# Side-chain replacements in a minibinder for a DUF2147 protein

The target is a DUF2147 domain-containing protein from Alphaproteobacteria.

Target sequence: MKIFYILIIFFLNISNSYSKSYELEWTGDMEFTKSITYQDKSIFKIVHPKGYWKDSDGNFGNFSCLGWVKNIKDKEILEVNCEALDNENDKFWVILNRNSEIGAGVGVSTYIDATGKYKKLINKKCKYAINYFQTGFFYKQVC

Starting binder sequence: DDDDDDDEIEKEFEEMDDDDENSIEWLEEFKEFFQENKQAAERMEALSGDEEAAALVRRLTRMIRRITRALRRKRARR

Here is the predicted structure of the unmutated complex.
């Protein structure tokens, strides 16, 4: 009887931990510095997203990004370079790429540099989902 | 035509996927993410009648439908 409960508790804990990959949630605001609007109403923008993040390992901090966005017809294409700082003063840098519909979509994040515990993520490519509300956004990354 | 839209969404997600098994897993995680955000937007719409919240509900509903179709297609190829 006691061994059975121990095995059940053990499997439940292992299953929960084993089923989760490294995850990162980002919440922030999309700031625009400059924009160009063409005759066909497509737009090119320079953007400075910033906000806060937390991950599945209990780390958290802030981030800031610099990049560009193209809005062509119903599509949004972007590349931004981001710097993140954690609660222990370690950092990571990612490049975000996305080609999706406007307002919500899925993209790729690529770790290009890092310090401390994040060095193991360098060169890793992950997937992210994002949606906007006004200029704010909600972002989830899974590696 | 709805089939054309589904094909476009399928190609978008597949172009970002190096492994079919991994694509099913992250698509399921993102479906849950969009569902949670849709529920929050629905509550905001119900409380205040906010038009941007209503637009977000419609957008997330479309995204969830597209992910669900992509998941069905990927599972059928296995």
């Amino acid at each position: 009887m006691k061994i059975f409960y121990i095995l059940i508790i053990f499997f439940l804990n292992i299953s929960n931990s084993y089923s989760k990959s490294y995850e990162l949630e980002w919440t922030g605001d999309m700031e625009f510095t400059k924009s160009i609007t063409y005759q066909d109403k497509s737009i090119f923008k320079i953007v400075h997203p910033k906000g806060y993040w937390k991950d599945s390992d209990g780390n958290f901090g802030n981030f800031s990004c610099l990049g560009w966005v193209k809005n062509i017809k119903d599509k949004e294409i972007l590349e931004v370079n981001c710097e993140a700082l954690d609660n222990e003063n370690d950092k990571f840098w990612v490049i975000l790429n996305r080609n999706s519909e406007i307002g919500a979509g899925v993209g790729v994040s690529t770790y290009i540099d890092a310090t401390g515990k994040y060095k193991k993520l360098i060169n890793k490519k992950c997937k992210y989902a994002i949606n906007y509300f006004q200029t704010g956004f909600f972002y989830k990354q899974v590696c | 035509d709805d089939d054309d839209d589904d094909d476009e969404i399928e190609k978008e997600f597949e172009e970002m996927d190096d492994d079919d098994e991994n694509s099913i897993e992250w698509l399921e995680e993102f479906k849950e993410f969009f569902q949670e955000n849709k529920q929050a937007a629905e509550r905001m719409e119900a409380l205040s009648g906010d038009e941007e919240a209503a637009a977000l509900v419609r957008r997330l509903t479309r995204m969830i439908r597209r992910i669900t179709r992509a998941l069905r297609r990927k599972r059928a190829r296995r």

All structures and binding effects described here are computed, and none has been measured.

1. The first variant makes the replacement F30Q in the binder's second helix, where F30 rests against target V106, K127, Y128, A129 and V142. Predicted affinity decreases sharply, and the starting design remains the current lead. No reliable bound arrangement emerges. The ring probably anchors the helix on this largely nonpolar patch, which a polar amide covers poorly.

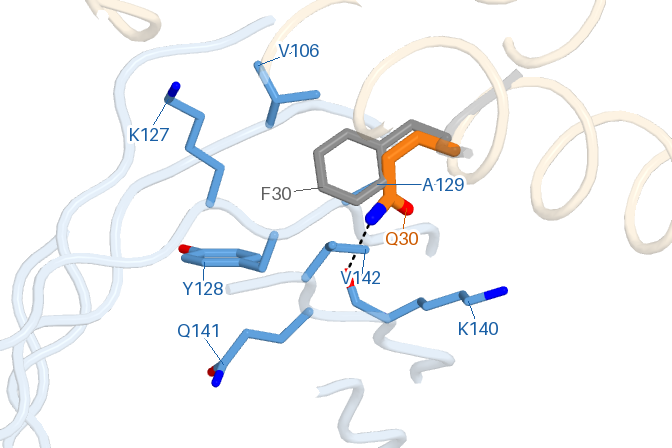
F30Q near target V106, K127, Y128, A129 and V142, with the old side chain in gray, the new one in orange and target residues in blue. The close-ups each come from a single predicted structure, whose polar contacts are dashed; the description keeps to bonds found in a majority of the models.

2. M63E, in the third helix, replaces a methionine lying against target A104 and G105. It is predicted to strengthen binding and becomes part of the current lead. E63 only grazes the target, but binder R59 gains a salt bridge to target E101 and a hydrogen bond to the A104 backbone, while binder R66 settles against E101. The benefit may be indirect, coming from how the neighboring arginines sit.

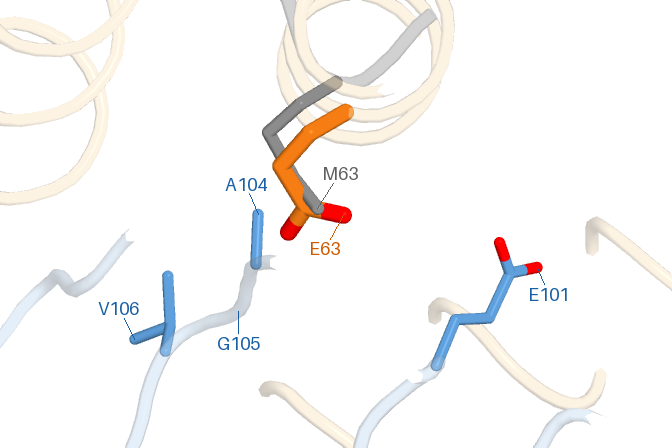
M63E beside target E101, A104, G105 and V106.

3. R59I replaces one of those arginines, which pairs with target E101, hydrogen-bonds to the I102 and A104 backbone, and lies against G103 and A104. Predicted binding is essentially unchanged, so the current lead stands. Isoleucine keeps only the contact with G103 and A104. The polar bonds appear dispensable, perhaps because binder R62 and R66 also engage E101.

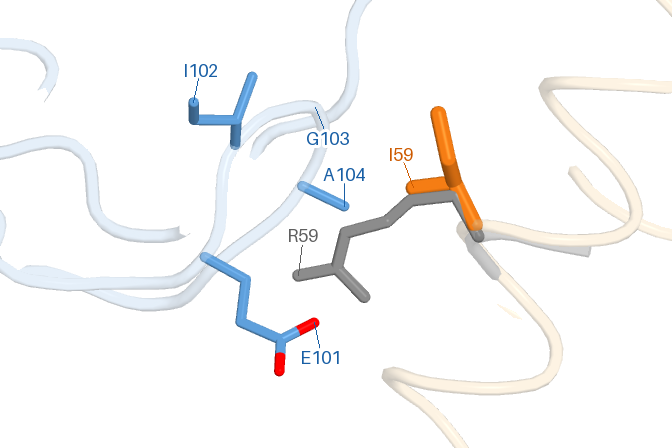
R59I with target E101, I102, G103 and A104.

4. This variant combines E8D, F33W, E52D and E63R. In the current lead, first-helix E8 pairs with target K75, and second-helix F33 covers target A129, F138, Y139 and K140. Third-helix E52 touches target F133 and hydrogen-bonds to Q134, while E63 skims A104 through V106. Predicted binding is reduced, and the set is dropped. D8 hardly reaches K75, W33 extends to I130 and N131, D52 preserves the old contacts, and R63 bonds to E101 and the A104 backbone. Binder N37 loses its hydrogen bond to target N131. The larger ring may crowd this area, but no single replacement can be blamed.

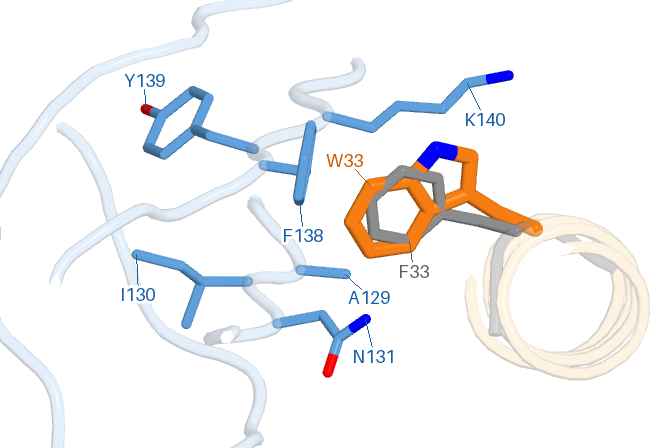
F33W among target A129, I130, N131 and F138 through K140.

5. F30S puts serine in place of the ring that spans target V106, K127 through A129, and V142. The replacement is predicted to weaken binding and is not kept. S30 makes only glancing contact with V106 and A129, and the binder's first helix shifts, taking F13 and M16 off target V106. As with glutamine, the likely cost is lost nonpolar coverage.

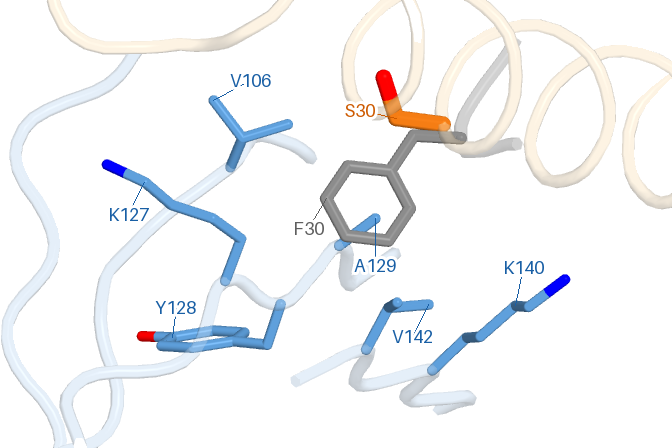
F30S facing target V106, K127 through A129, K140 and V142.

6. W26Q, F33W, M44V and L60F are made together. In the second helix, W26 touches target V106 and K127, F33 covers A129 and F138 through K140, and M44 meets F133. Third-helix L60 lies on target N131. Predicted binding is greatly reduced, leaving the current lead in place. The complex cannot be modelled with confidence, so the cause is unclear. F33W has now appeared in two unfavorable variants, though never alone.

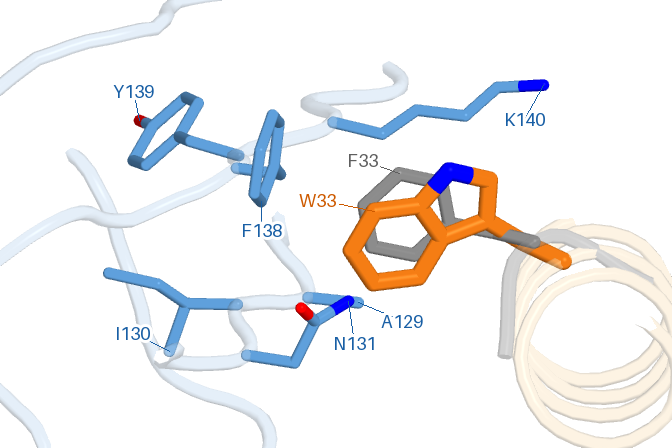
F33W beside target A129 through N131, F138, Y139 and K140.

7. The next variant carries W26E, K38R, M44L and E63Q. Binder W26 contacts target V106 and K127, M44 contacts F133, and E63 brushes A104 through V106. K38, in the second helix, has no lasting partner. Predicted affinity stays about level, and nothing is carried forward. E26 forms a salt bridge with K127 and touches V142, L44 stays on F133, and R38 remains free. Q63 hydrogen-bonds to E101 and the A104 backbone. These polar gains may offset contacts lost by the first helix.

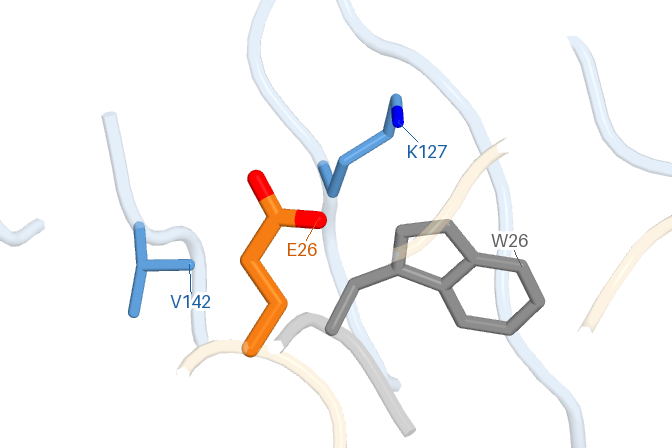
W26E with target K127 and V142, the old binder laid onto the new pose.

8. E8L, E12D, F30V and F33S alter the first two helices. E8 pairs with target K75, E12 touches target S100, and the two phenylalanines cover adjoining patches around target A129. The combination is predicted to weaken binding severely and is discarded. It yields no dependable pose. Shrinking both rings is the likeliest cause, given the earlier results at position 30, although the replacements are not separated here.

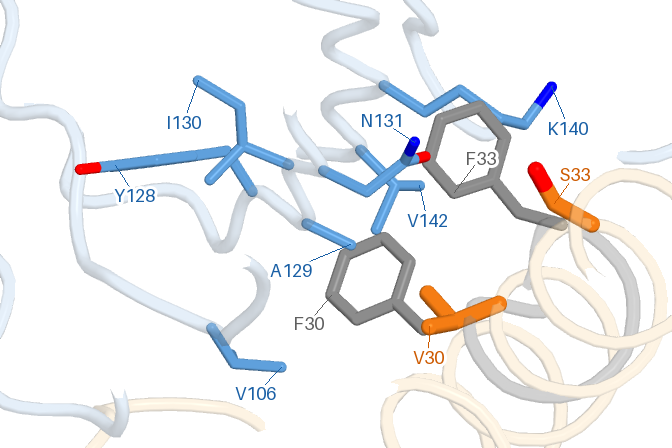
F30V and F33S with target V106, Y128 through N131, K140 and V142.

9. This variant combines E8Y, F33L, F34L and L56R. Binder E8 pairs with target K75, F33 covers A129 and F138 through K140, and its neighbor F34 touches A129 and I130. Third-helix L56 sits on target N131 and F133. Predicted affinity falls steeply, so the current lead is retained. Again the binder has no trustworthy placement. Removing two rings and putting a charge at a packing position could each contribute.

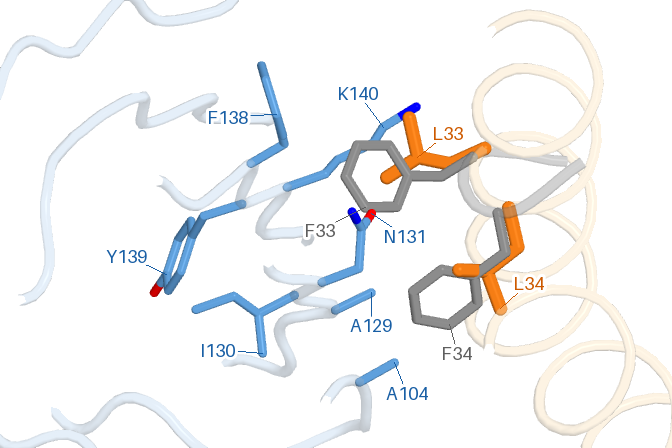
F33L and F34L near target A104, A129 through N131 and F138 through K140, the variant laid onto the earlier design's pose.

10. F33L is now made alone, replacing the ring that lies across target A129, F138, Y139 and K140. Predicted affinity decreases, and the current lead keeps F33. Leucine reaches only K140. Nonpolar character alone seems insufficient, and the site probably needs the reach and flat face of phenylalanine.

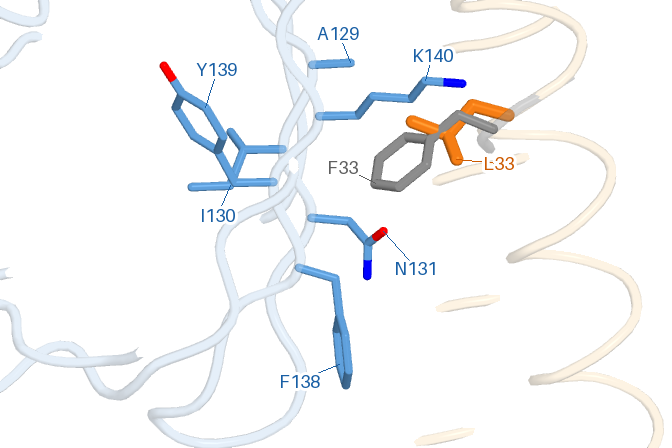
F33L against target A129 through N131 and F138 through K140.

11. M44Y changes the second-helix methionine that touches target F133. Predicted binding is much the same, and the replacement is not adopted. Tyrosine also rests on F133, joined by binder A53, while binder E8 loses its salt bridge to target K75. With the earlier leucine, this suggests that F133 accepts several sizeable hydrophobic partners.

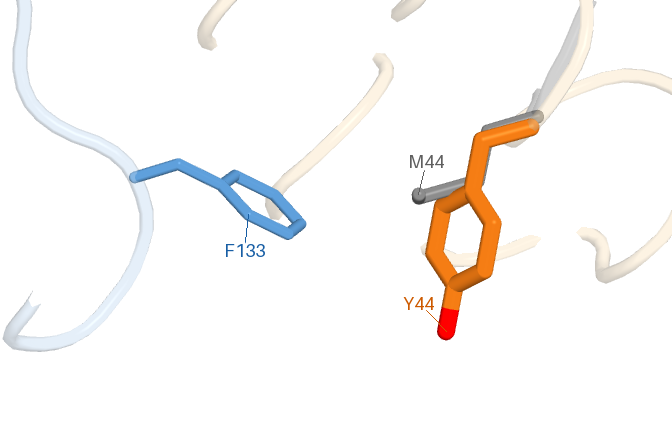
M44Y next to target F133.

12. D5E, R59I, E63Q and R77A come together. Binder D5, in the opening loop, and R77, at the end of the third helix, have no persistent target contacts. R59 bonds to target E101 and the nearby backbone, and E63 lightly touches A104 through V106. Predicted affinity hardly moves, so the current lead stays. E5 and A77 remain unengaged, I59 lies on G103 and A104, and Q63 hydrogen-bonds to E101. The E8 salt bridge to target K75 disappears again, suggesting that it contributes little.

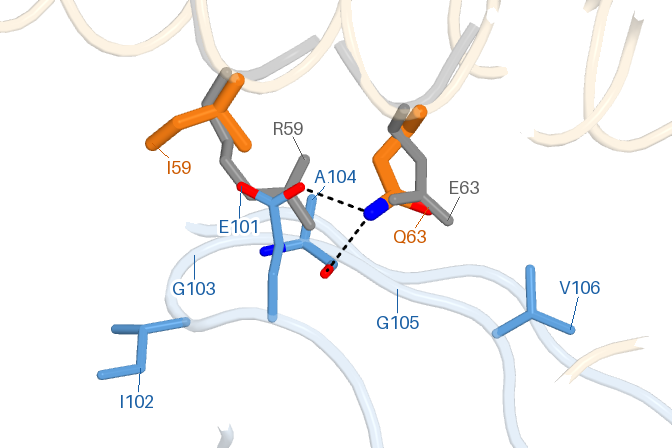
R59I and E63Q along target E101 through V106.

13. R62K replaces a third-helix arginine that forms a salt bridge with target E101. Predicted binding is effectively unchanged, and R62 is retained. Lysine makes the same bridge, although binder R59 loses its own. Either positive side chain appears able to serve this acidic residue.

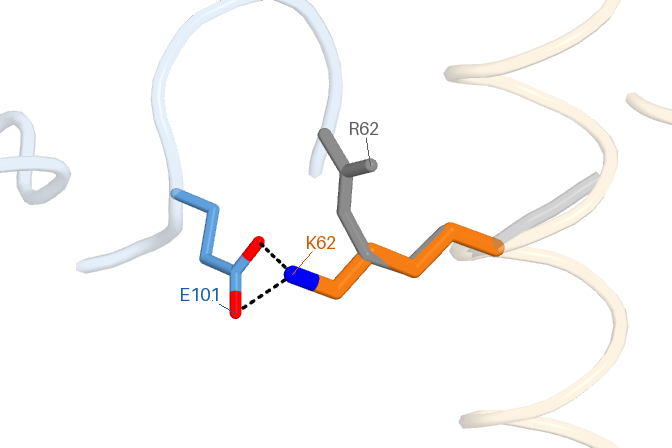
R62K beside target E101.

14. M16F changes a first-helix residue that lies against target V106, G107, V108 and K127 and makes a backbone hydrogen bond to K127. Predicted affinity remains similar, and the current lead is kept. F16 finds no steady contact, and binder F13 and W26 leave target V106, while binder N37 gains contact with target N131. The contacts do not readily explain the neutral result, though the first helix may simply be a minor contributor.

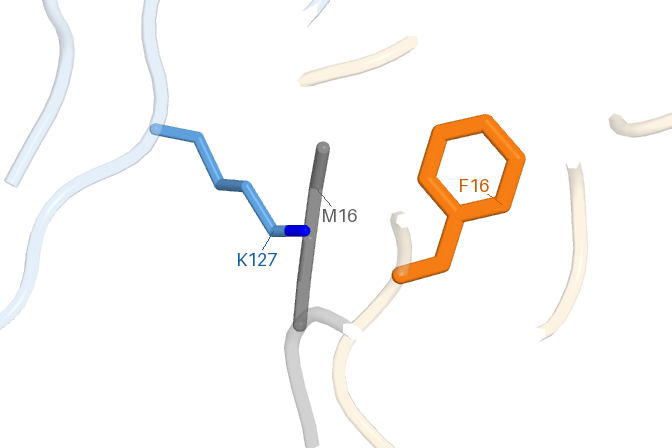
M16F with target K127, the old binder laid onto the new pose.

15. This variant makes E8K, E15V, E52D and R59I. Binder E8 pairs with target K75, while E15, also in the first helix, has no regular partner. E52 contacts target F133 and Q134, and R59 bonds to E101 and the adjacent backbone. Predicted binding is improved, and all four replacements enter the current lead. K8 is unengaged, V15 packs against target V108 and K127 as binder M16 leaves them, D52 keeps the old contacts, and I59 rests on G103 and A104. Binder D20 gains a salt bridge to target K127, and binder R62 takes over the backbone hydrogen bonds to I102 and A104. The valine contact and the rearranged polar bonds are plausible contributors, but none is isolated, and R59I was neutral alone.

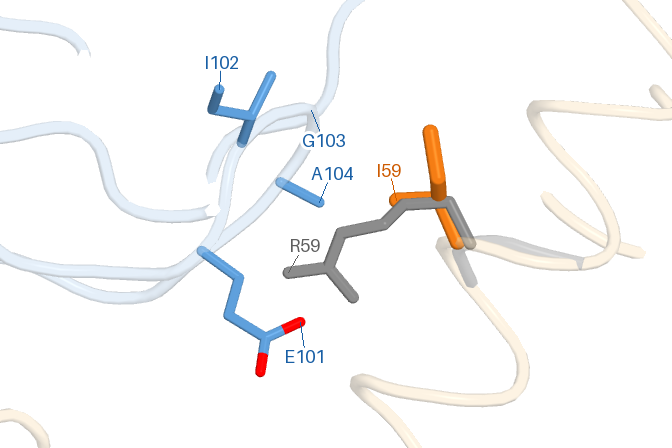
R59I alongside target E101 through A104.

16. F33K, F34Y, R62Q and R66E alter two regions. F33 covers target A129 and F138 through K140, and F34 touches A129 and I130. Both third-helix arginines pair with target E101, and R62 also bonds to the nearby backbone. Predicted affinity drops heavily, and the variant is set aside. No credible complex is obtained. Lysine near target K140 and glutamate near E101 could both be repelled, on top of the lost ring and salt bridges, but their shares are unknown.

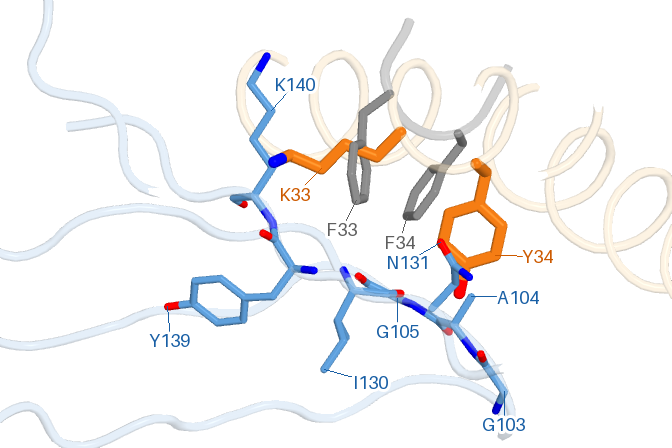
F33K and F34Y near target G103 through G105, I130, N131, Y139 and K140, the variant laid onto the earlier design's pose.

17. W26Q alone replaces the tryptophan, which now rests on target K127 and V142. Predicted binding is about the same, so the current lead keeps W26. Glutamine touches both residues and hydrogen-bonds to K127 and the V142 backbone. Polar bonds probably compensate for the lost ring, consistent with the earlier glutamate here.

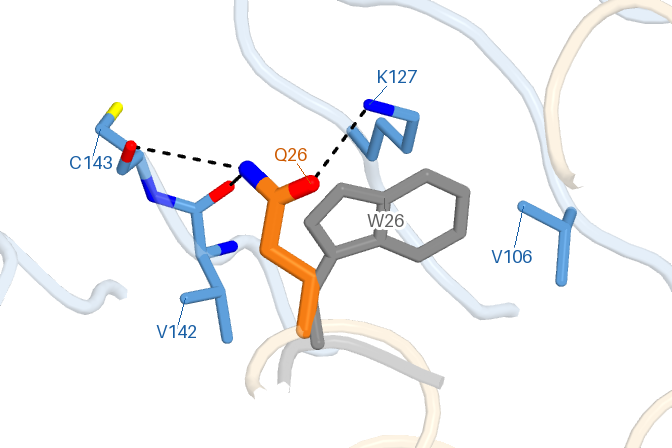
W26Q with target V106, K127, V142 and C143.

The best design overall is variant 15, which carries E8K, E15V, E52D, R59I and M63E. Its interface is modelled confidently, and its predicted affinity exceeds that of the starting design.

Final binder sequence: DDDDDDDKIEKEFEVMDDDDENSIEWLEEFKEFFQENKQAAERMEALSGDEDAAALVRILTREIRRITRALRRKRARR

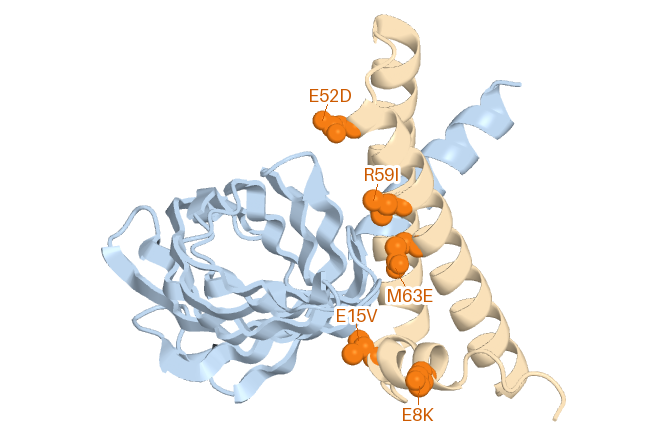
The whole final complex, with the target in pale blue, the binder in pale orange and side chains that differ from the start as orange spheres.

The predictions favor, above all, phenylalanine at binder positions 30 and 33, covering the target strands around V106, K127 through A129 and F138 through V142. Smaller or polar residues there are best avoided, and tryptophan at 33 has no support. Binder F34, L56 and L60 extend the packing toward target I130, N131 and F133, but they were changed only in unfavorable combinations, so their individual importance is uncertain.

Near target E101, the predictions favor keeping positive partners, with arginine or lysine at binder position 62 and arginine at 66. They prefer glutamate to methionine at 63 and tolerate isoleucine at 59. Valine at 15, against target V108 and K127, belongs to a favorable combination, as does aspartate at 52 beside target Q134. There is more freedom at binder position 26, which accepts polar partners for target K127, and at 44, where methionine, leucine or tyrosine can meet target F133. The salt bridge to target K75 from position 8 appears expendable.